Target, a cupin from Lysobacter: MSATVLRGAGYTAERAWGSTVVATFGDIEASVHWTDAGYPWHVNDGDELFVVLAGTVDMHWRRPGDPVQVATLEAGDLWSGKAGIEHRAVPRGQARVLVMETPFADTLVDAG

Starting nanobody (VHH), numbered sequentially: EVQLVESGGGLVQAGGSLRLSCVASGISIDGGLMAWYRQPPGNERDWVATILKASTQYADSVKGRFTVSRDNAKNTLYLQMNSLEPEDTATYYCWDYFAKIWGQGTLVTVSS

Predicted starting complex, target first:
């Protein structure tokens, strides 16, 4: 048994949304991501918790057929998305985020 | 520089199998959002399959017959194609969403 420290606010990866798993709770993975590019519109088949560790992220979401909603998330802010909510996270510059998801997460709304 | 290079295409009889490879260089495929597309002769490029982490999606026309996978150690994306039909004849392309890079394609011809 051991413990480790990841300094999430300084995490980097070689490509946008590169990540590392920091913990697993049953089937749920907690991963820290680095990004400097928007994620495509997608929907999860389970709930998602999205926590900004550093930087600023504009979260866009909608129920299918509804107008898009937007919130600007700063470090310490959390977005909680239920299964079926379409969403797209867009960083302003660089951001670091913690994502917790149930299995079988992302399905692209427009795969092509 | 980032490159994606497809291989494994060729001529195969209906009912046969092929495995396509997409070798990436200059970028790790680990954690990437990657896809296979195909362009039948004289037609537009159609989505075939997508992989994000362990989550996979398939076009209805190939579901149950095609399997996308990746081998991070070889930095390679695969498409296993079984029970091939003449309608699967196309040039197959590998796509990395975050890098916005296409491969040059590999031709698959399925004869009856």

All structures and binding changes were predicted computationally, and none was measured experimentally.

## Trial 1: F98S

F98S replaced a CDR3 phenylalanine that lay against target A16, W17, Y39 and P40. The binder's predicted hold loosened greatly, and the starting design remained the incumbent. The variant could not be placed reliably, probably because a small polar serine cannot cover this largely hydrophobic patch.

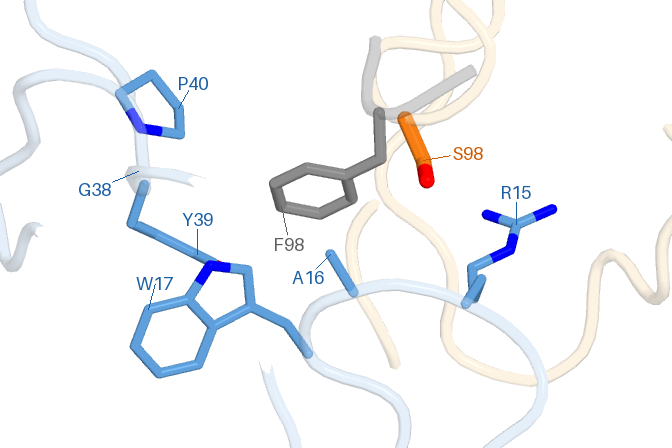
F98S overlaid on the incumbent's pose, with the old side chain gray, the new one orange and target residues, including W17, Y39 and P40, blue. Throughout, dashed lines are the polar contacts of just the one model drawn; the description keeps to bonds found in a majority of the models.

## Trial 2: S55R/F98K

S55R/F98K put positive charges in place of F98 and of CDR2 S55, which grazed target D106. The pair was a major setback for predicted binding and was discarded. No dependable pose emerged, and this trial alone could not separate the two changes.

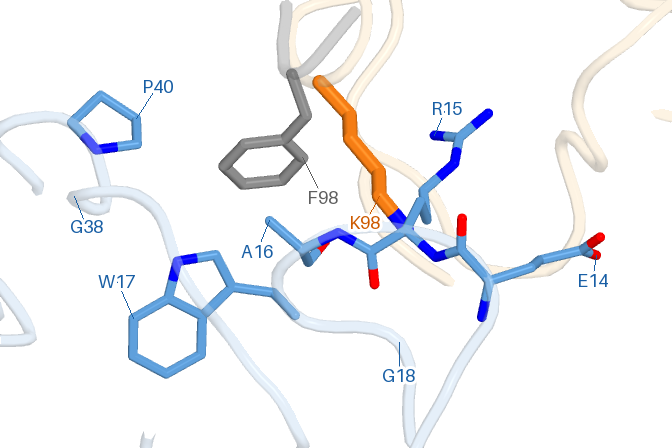
F98K from the double variant, overlaid on the incumbent's pose near target R15, W17 and P40.

## Trial 3: F98K

F98K alone replaced the ring that met target W17 and Y39. Its computed effect was strongly unfavorable, and it was dropped. The pose was again uncertain. Lysine thus sufficed for a large loss, presumably because a charged, flexible chain substitutes poorly for an aromatic face.

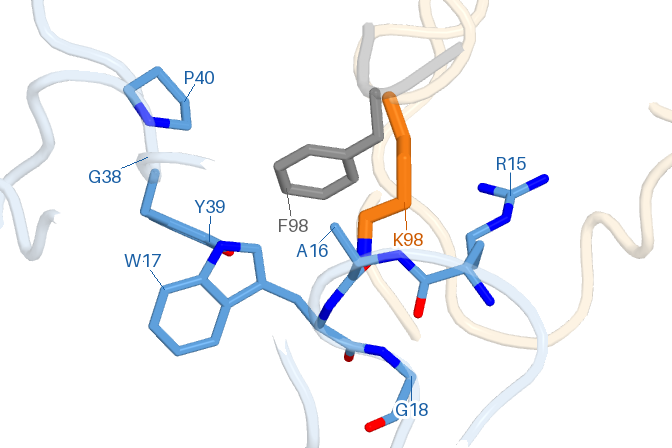
F98K superimposed on the incumbent's pose beside target W17, Y39 and P40.

## Trial 4: L52Y

L52Y enlarged a CDR2 leucine that touched target Y39 and D106. The modelled hold was essentially unchanged, so leucine stayed. Tyrosine rested against Y39 and hydrogen-bonded to it but gave up D106, suggesting an even trade.

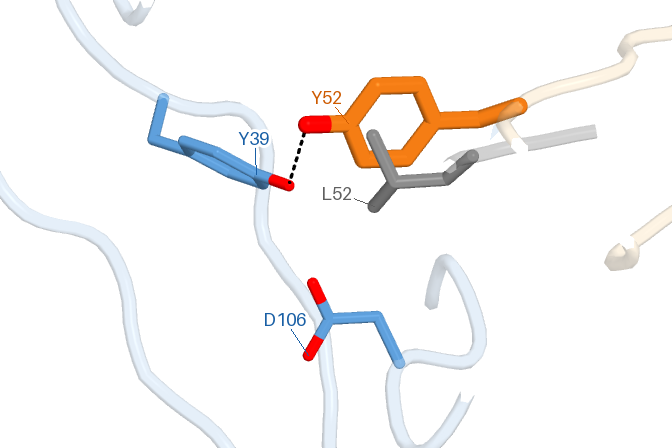
L52Y with target Y39 and D106.

## Trial 5: F98G

F98G removed the CDR3 side chain spanning target A16, W17, Y39 and P40. It was a severe setback for predicted binding and was rejected. As with serine and lysine, no reliable pose was found, pointing to loss of the ring as the shared cause.

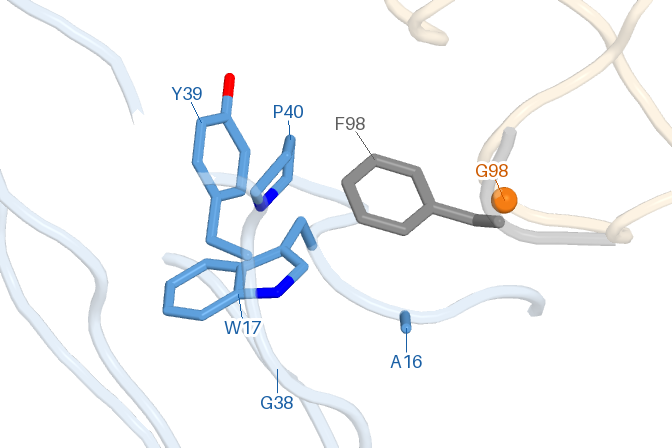
F98G overlaid on the incumbent's pose near target A16, W17, Y39 and P40.

## Trial 6: K53N

K53N neutralized a CDR2 lysine that brushed target E101. The computed effect was negligible, and the incumbent stood. Asparagine lay against target F104, apparently exchanging one minor contact for another.

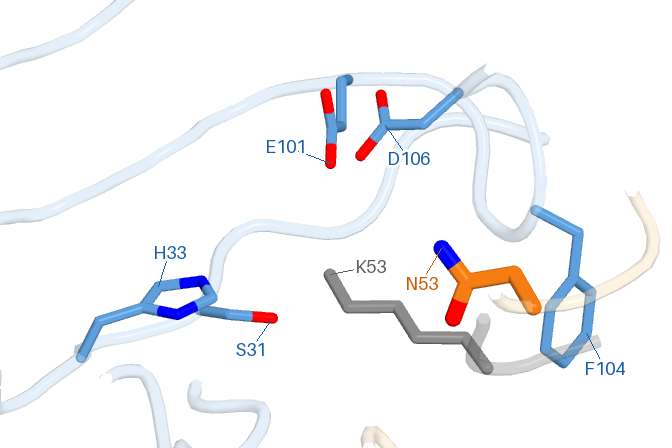
K53N with target E101, F104 and D106.

## Trial 7: M34L

M34L altered a CDR1 residue with no persistent target contact. The predicted hold tightened, and the variant became the incumbent. Leucine also stayed off the target, but binder Q57 gained a hydrogen bond to the backbone of target A111. Position 34 usually faces the nanobody core, so altered internal packing may have adjusted the binding loops.

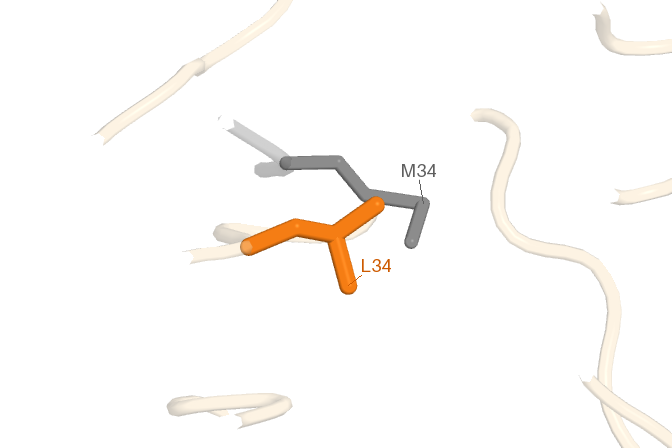
M34L, with no target residue near enough to show.

## Trial 8: L33A

L33A shortened a CDR1 leucine that rested on target P40. This was a setback for predicted binding and was not kept. Alanine made no lasting target contact, although binder Y97 picked up P40. A methyl group was probably too short to reach the proline ring.

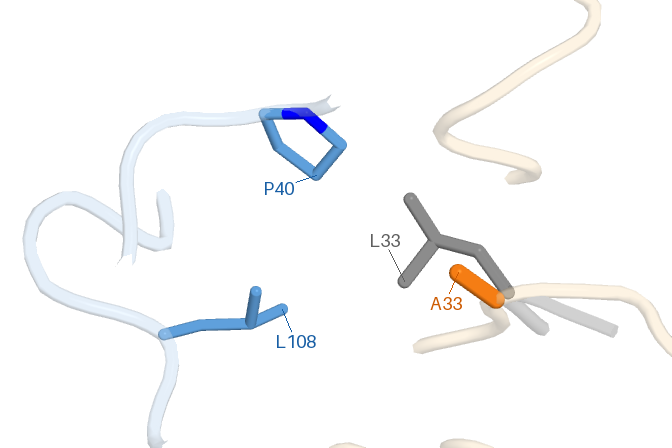
L33A with target P40 and L108.

## Trial 9: K53T

K53T replaced the CDR2 lysine, which now lightly touched target F104. The computed effect was unfavorable, and lysine was retained. Threonine settled against F104, while binder Y37 hydrogen-bonded to the target A111 backbone and binder Y97 met target P40. However, binder T50 lost its contact with A111, and binder L52 and S55 lost theirs with target L108. Since asparagine had reached F104 without penalty in the earlier background, the β-branched threonine may have disturbed CDR2.

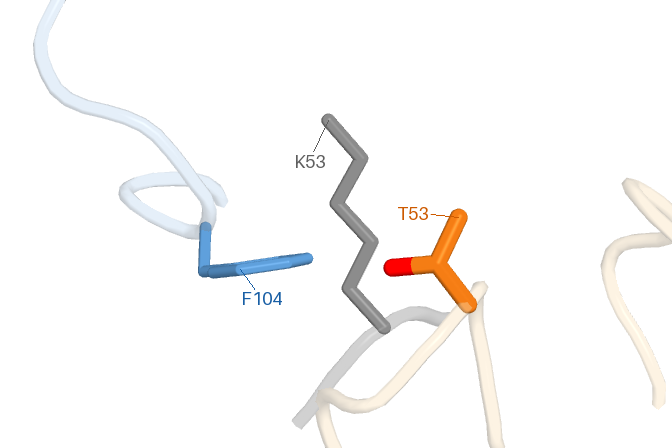
K53T with target F104.

## Trial 10: S28G

S28G removed the side chain of a CDR1 serine whose backbone hydrogen-bonded to target E14 and R15. The predicted hold was about the same, and serine stayed. Glycine preserved these bonds, consistent with a position that acts through its main chain.

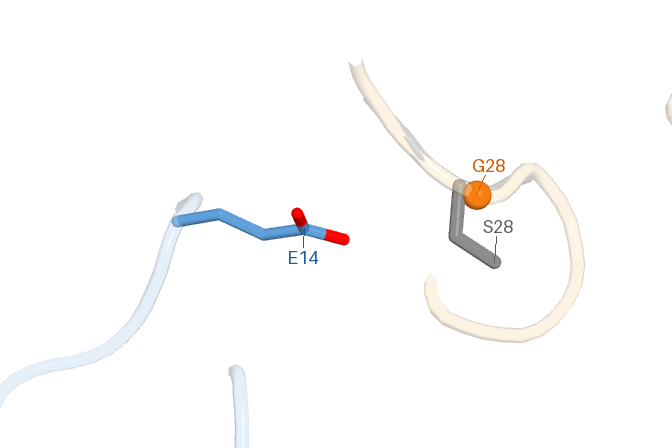
S28G with target E14.

## Trial 11: S55L

S55L replaced a CDR2 serine that hydrogen-bonded to the backbone of target L108. The change set back predicted binding and was discarded. Leucine leaned on target D106, and binder Y97 gained contact with target P40 and a hydrogen bond to target R88. Binder W47, T50 and L52, however, lost their packing against target G112, A111 and L108, respectively. Trading a hydroxyl for bulk likely unseated this part of the target's C-terminal tail.

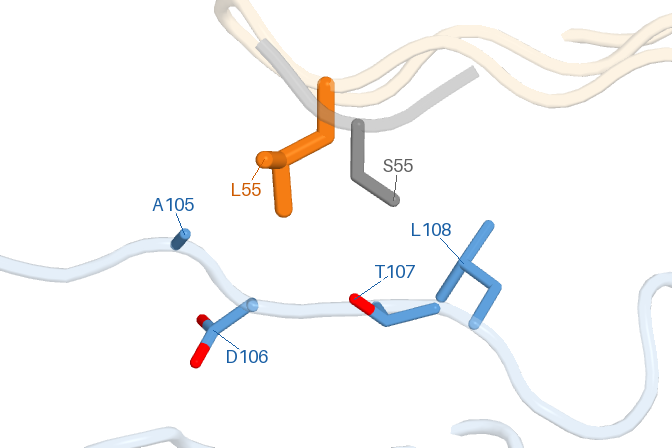
S55L with target A105 to L108.

## Trial 12: I29L/Q57Y

I29L/Q57Y changed CDR1 I29, which skimmed target R15, and CDR2 Q57, which touched target L108 and A111 and hydrogen-bonded to their backbones. The computed effect was favorable, and both changes joined M34L in the incumbent.

L29 had no stable target contact. Y57 lay along target T107, L108 and A111 and kept the L108 backbone bond. Binder W47 gained a hydrogen bond to the A111 backbone, and binder Y97 met target P40. Binder T50 and S55 lost contacts with L108, as did binder L52 with target Y39. The broad tyrosine ring may have suited the tail, but neither change was tested alone.

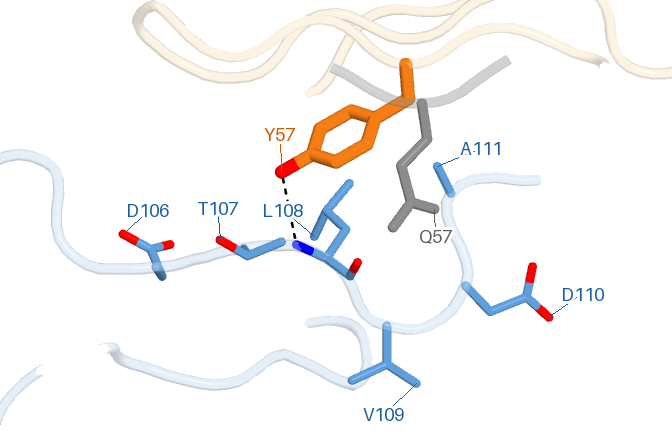
Q57Y with target residues including T107, L108 and A111.

## Trial 13: I27K

I27K introduced a charge where a CDR1 isoleucine abutted target R15. The modelled hold hardly changed, and isoleucine remained. Lysine only grazed target E14 and R15, although attraction to the glutamate may have offset the lost packing.

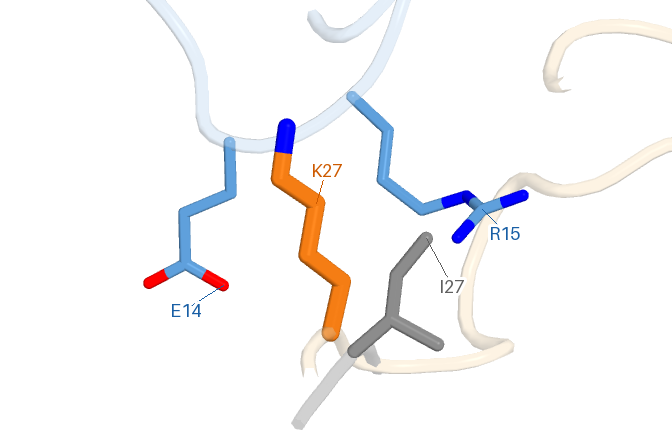
I27K with target E14 and R15.

## Trial 14: K100R

K100R exchanged a CDR3 lysine that had no consistent target contact. It improved predicted binding and was carried into the incumbent. Arginine merely brushed target A37. Elsewhere, binder I27 gained contact with target E14, while target R15 gained contact with binder F98 and a hydrogen bond to the binder D30 backbone. Arginine's own contact did not explain the improvement, which may have been indirect.

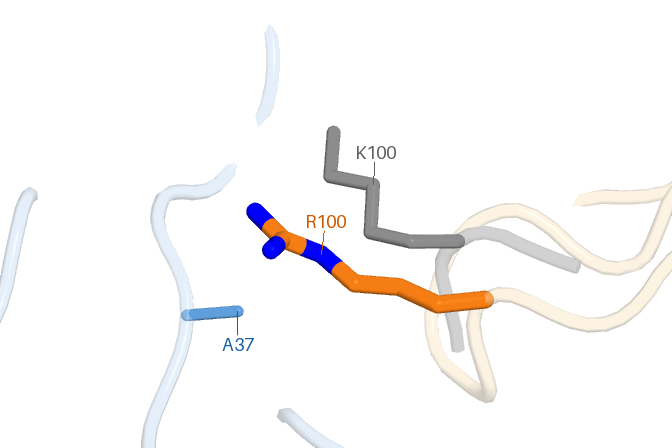
K100R with target A37.

## Trial 15: I27Y

I27Y placed a ring where the CDR1 isoleucine now touched both target E14 and R15. The computed effect was unfavorable, and the change was rejected. Tyrosine kept R15 but lost E14, perhaps because a bulky, rigid ring fitted less readily than isoleucine or flexible lysine.

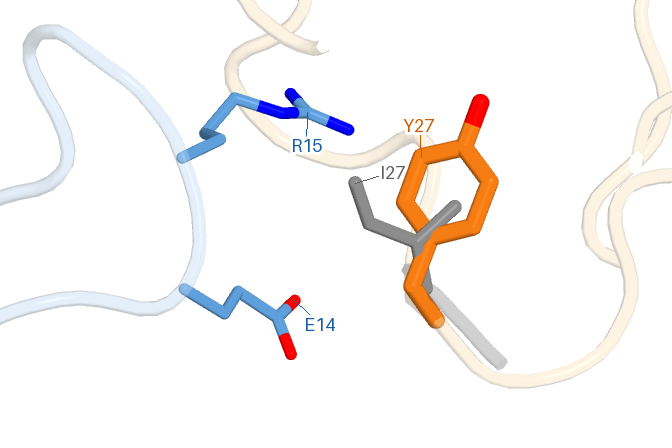
I27Y with target E14 and R15.

## Trial 16: I27L

I27L swapped the same isoleucine, lying against target E14 and R15, for its isomer. The predicted hold was essentially unchanged, and the incumbent stood. Leucine kept both partners, suggesting that the exact branching mattered little.

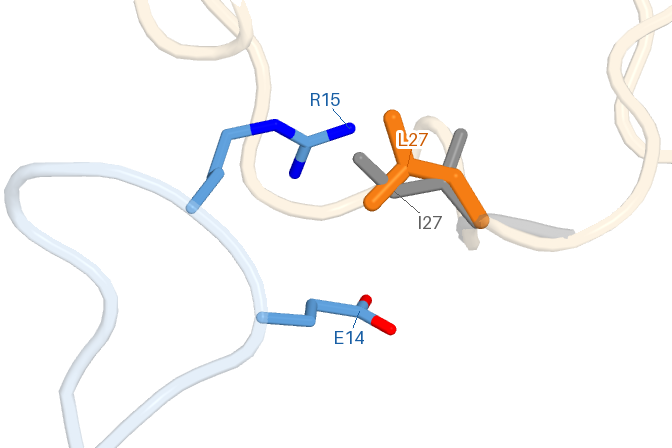
I27L with target E14 and R15.

## Final design and target preferences

The best design carried I29L/M34L/Q57Y/K100R: EVQLVESGGGLVQAGGSLRLSCVASGISLDGGLLAWYRQPPGNERDWVATILKASTYYADSVKGRFTVSRDNAKNTLYLQMNSLEPEDTATYYCWDYFARIWGQGTLVTVSS

Its predicted binding was far better than that of the starting design, and its interface was modelled with moderate confidence.

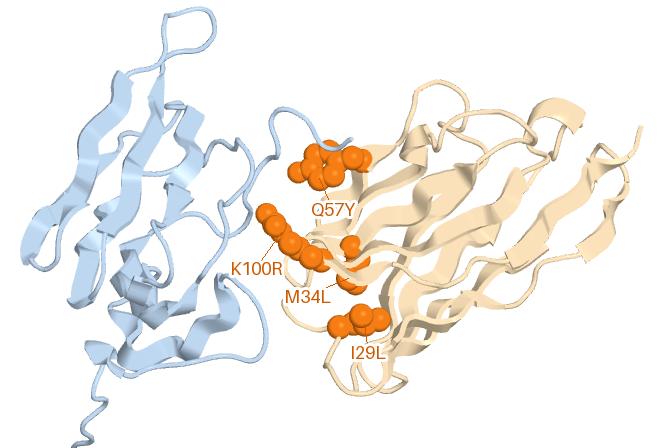
The final complex, with the target pale blue, the binder pale orange and side chains differing from the start as orange spheres.

The predictions most clearly favored keeping phenylalanine at binder position 98, against target A16, W17, Y39 and P40, supported by a leucine at 33 that reached P40. Around target E14 and R15, they favored isoleucine or leucine over tyrosine at binder position 27, with lysine tolerated in an earlier background. Backbone hydrogen bonds from binder S28 and D30 and a salt bridge from the unvaried D96 to R15 completed that patch.

Along the target's tail, D106 to G112, the favored design combined nonpolar packing from binder L33, W47, L52 and Y57 with hydrogen bonds to the target backbone from W47, T50 and Y57. Binder K53 formed a salt bridge with D106. Tyrosine at 57 was supported only together with I29L, whereas the conservative changes M34L and K100R each helped predicted binding with little or no direct contact.

The predictions argued against small or positively charged residues at binder position 98, alanine at 33, tyrosine at 27, threonine at 53 and leucine in place of the small polar serine at 55.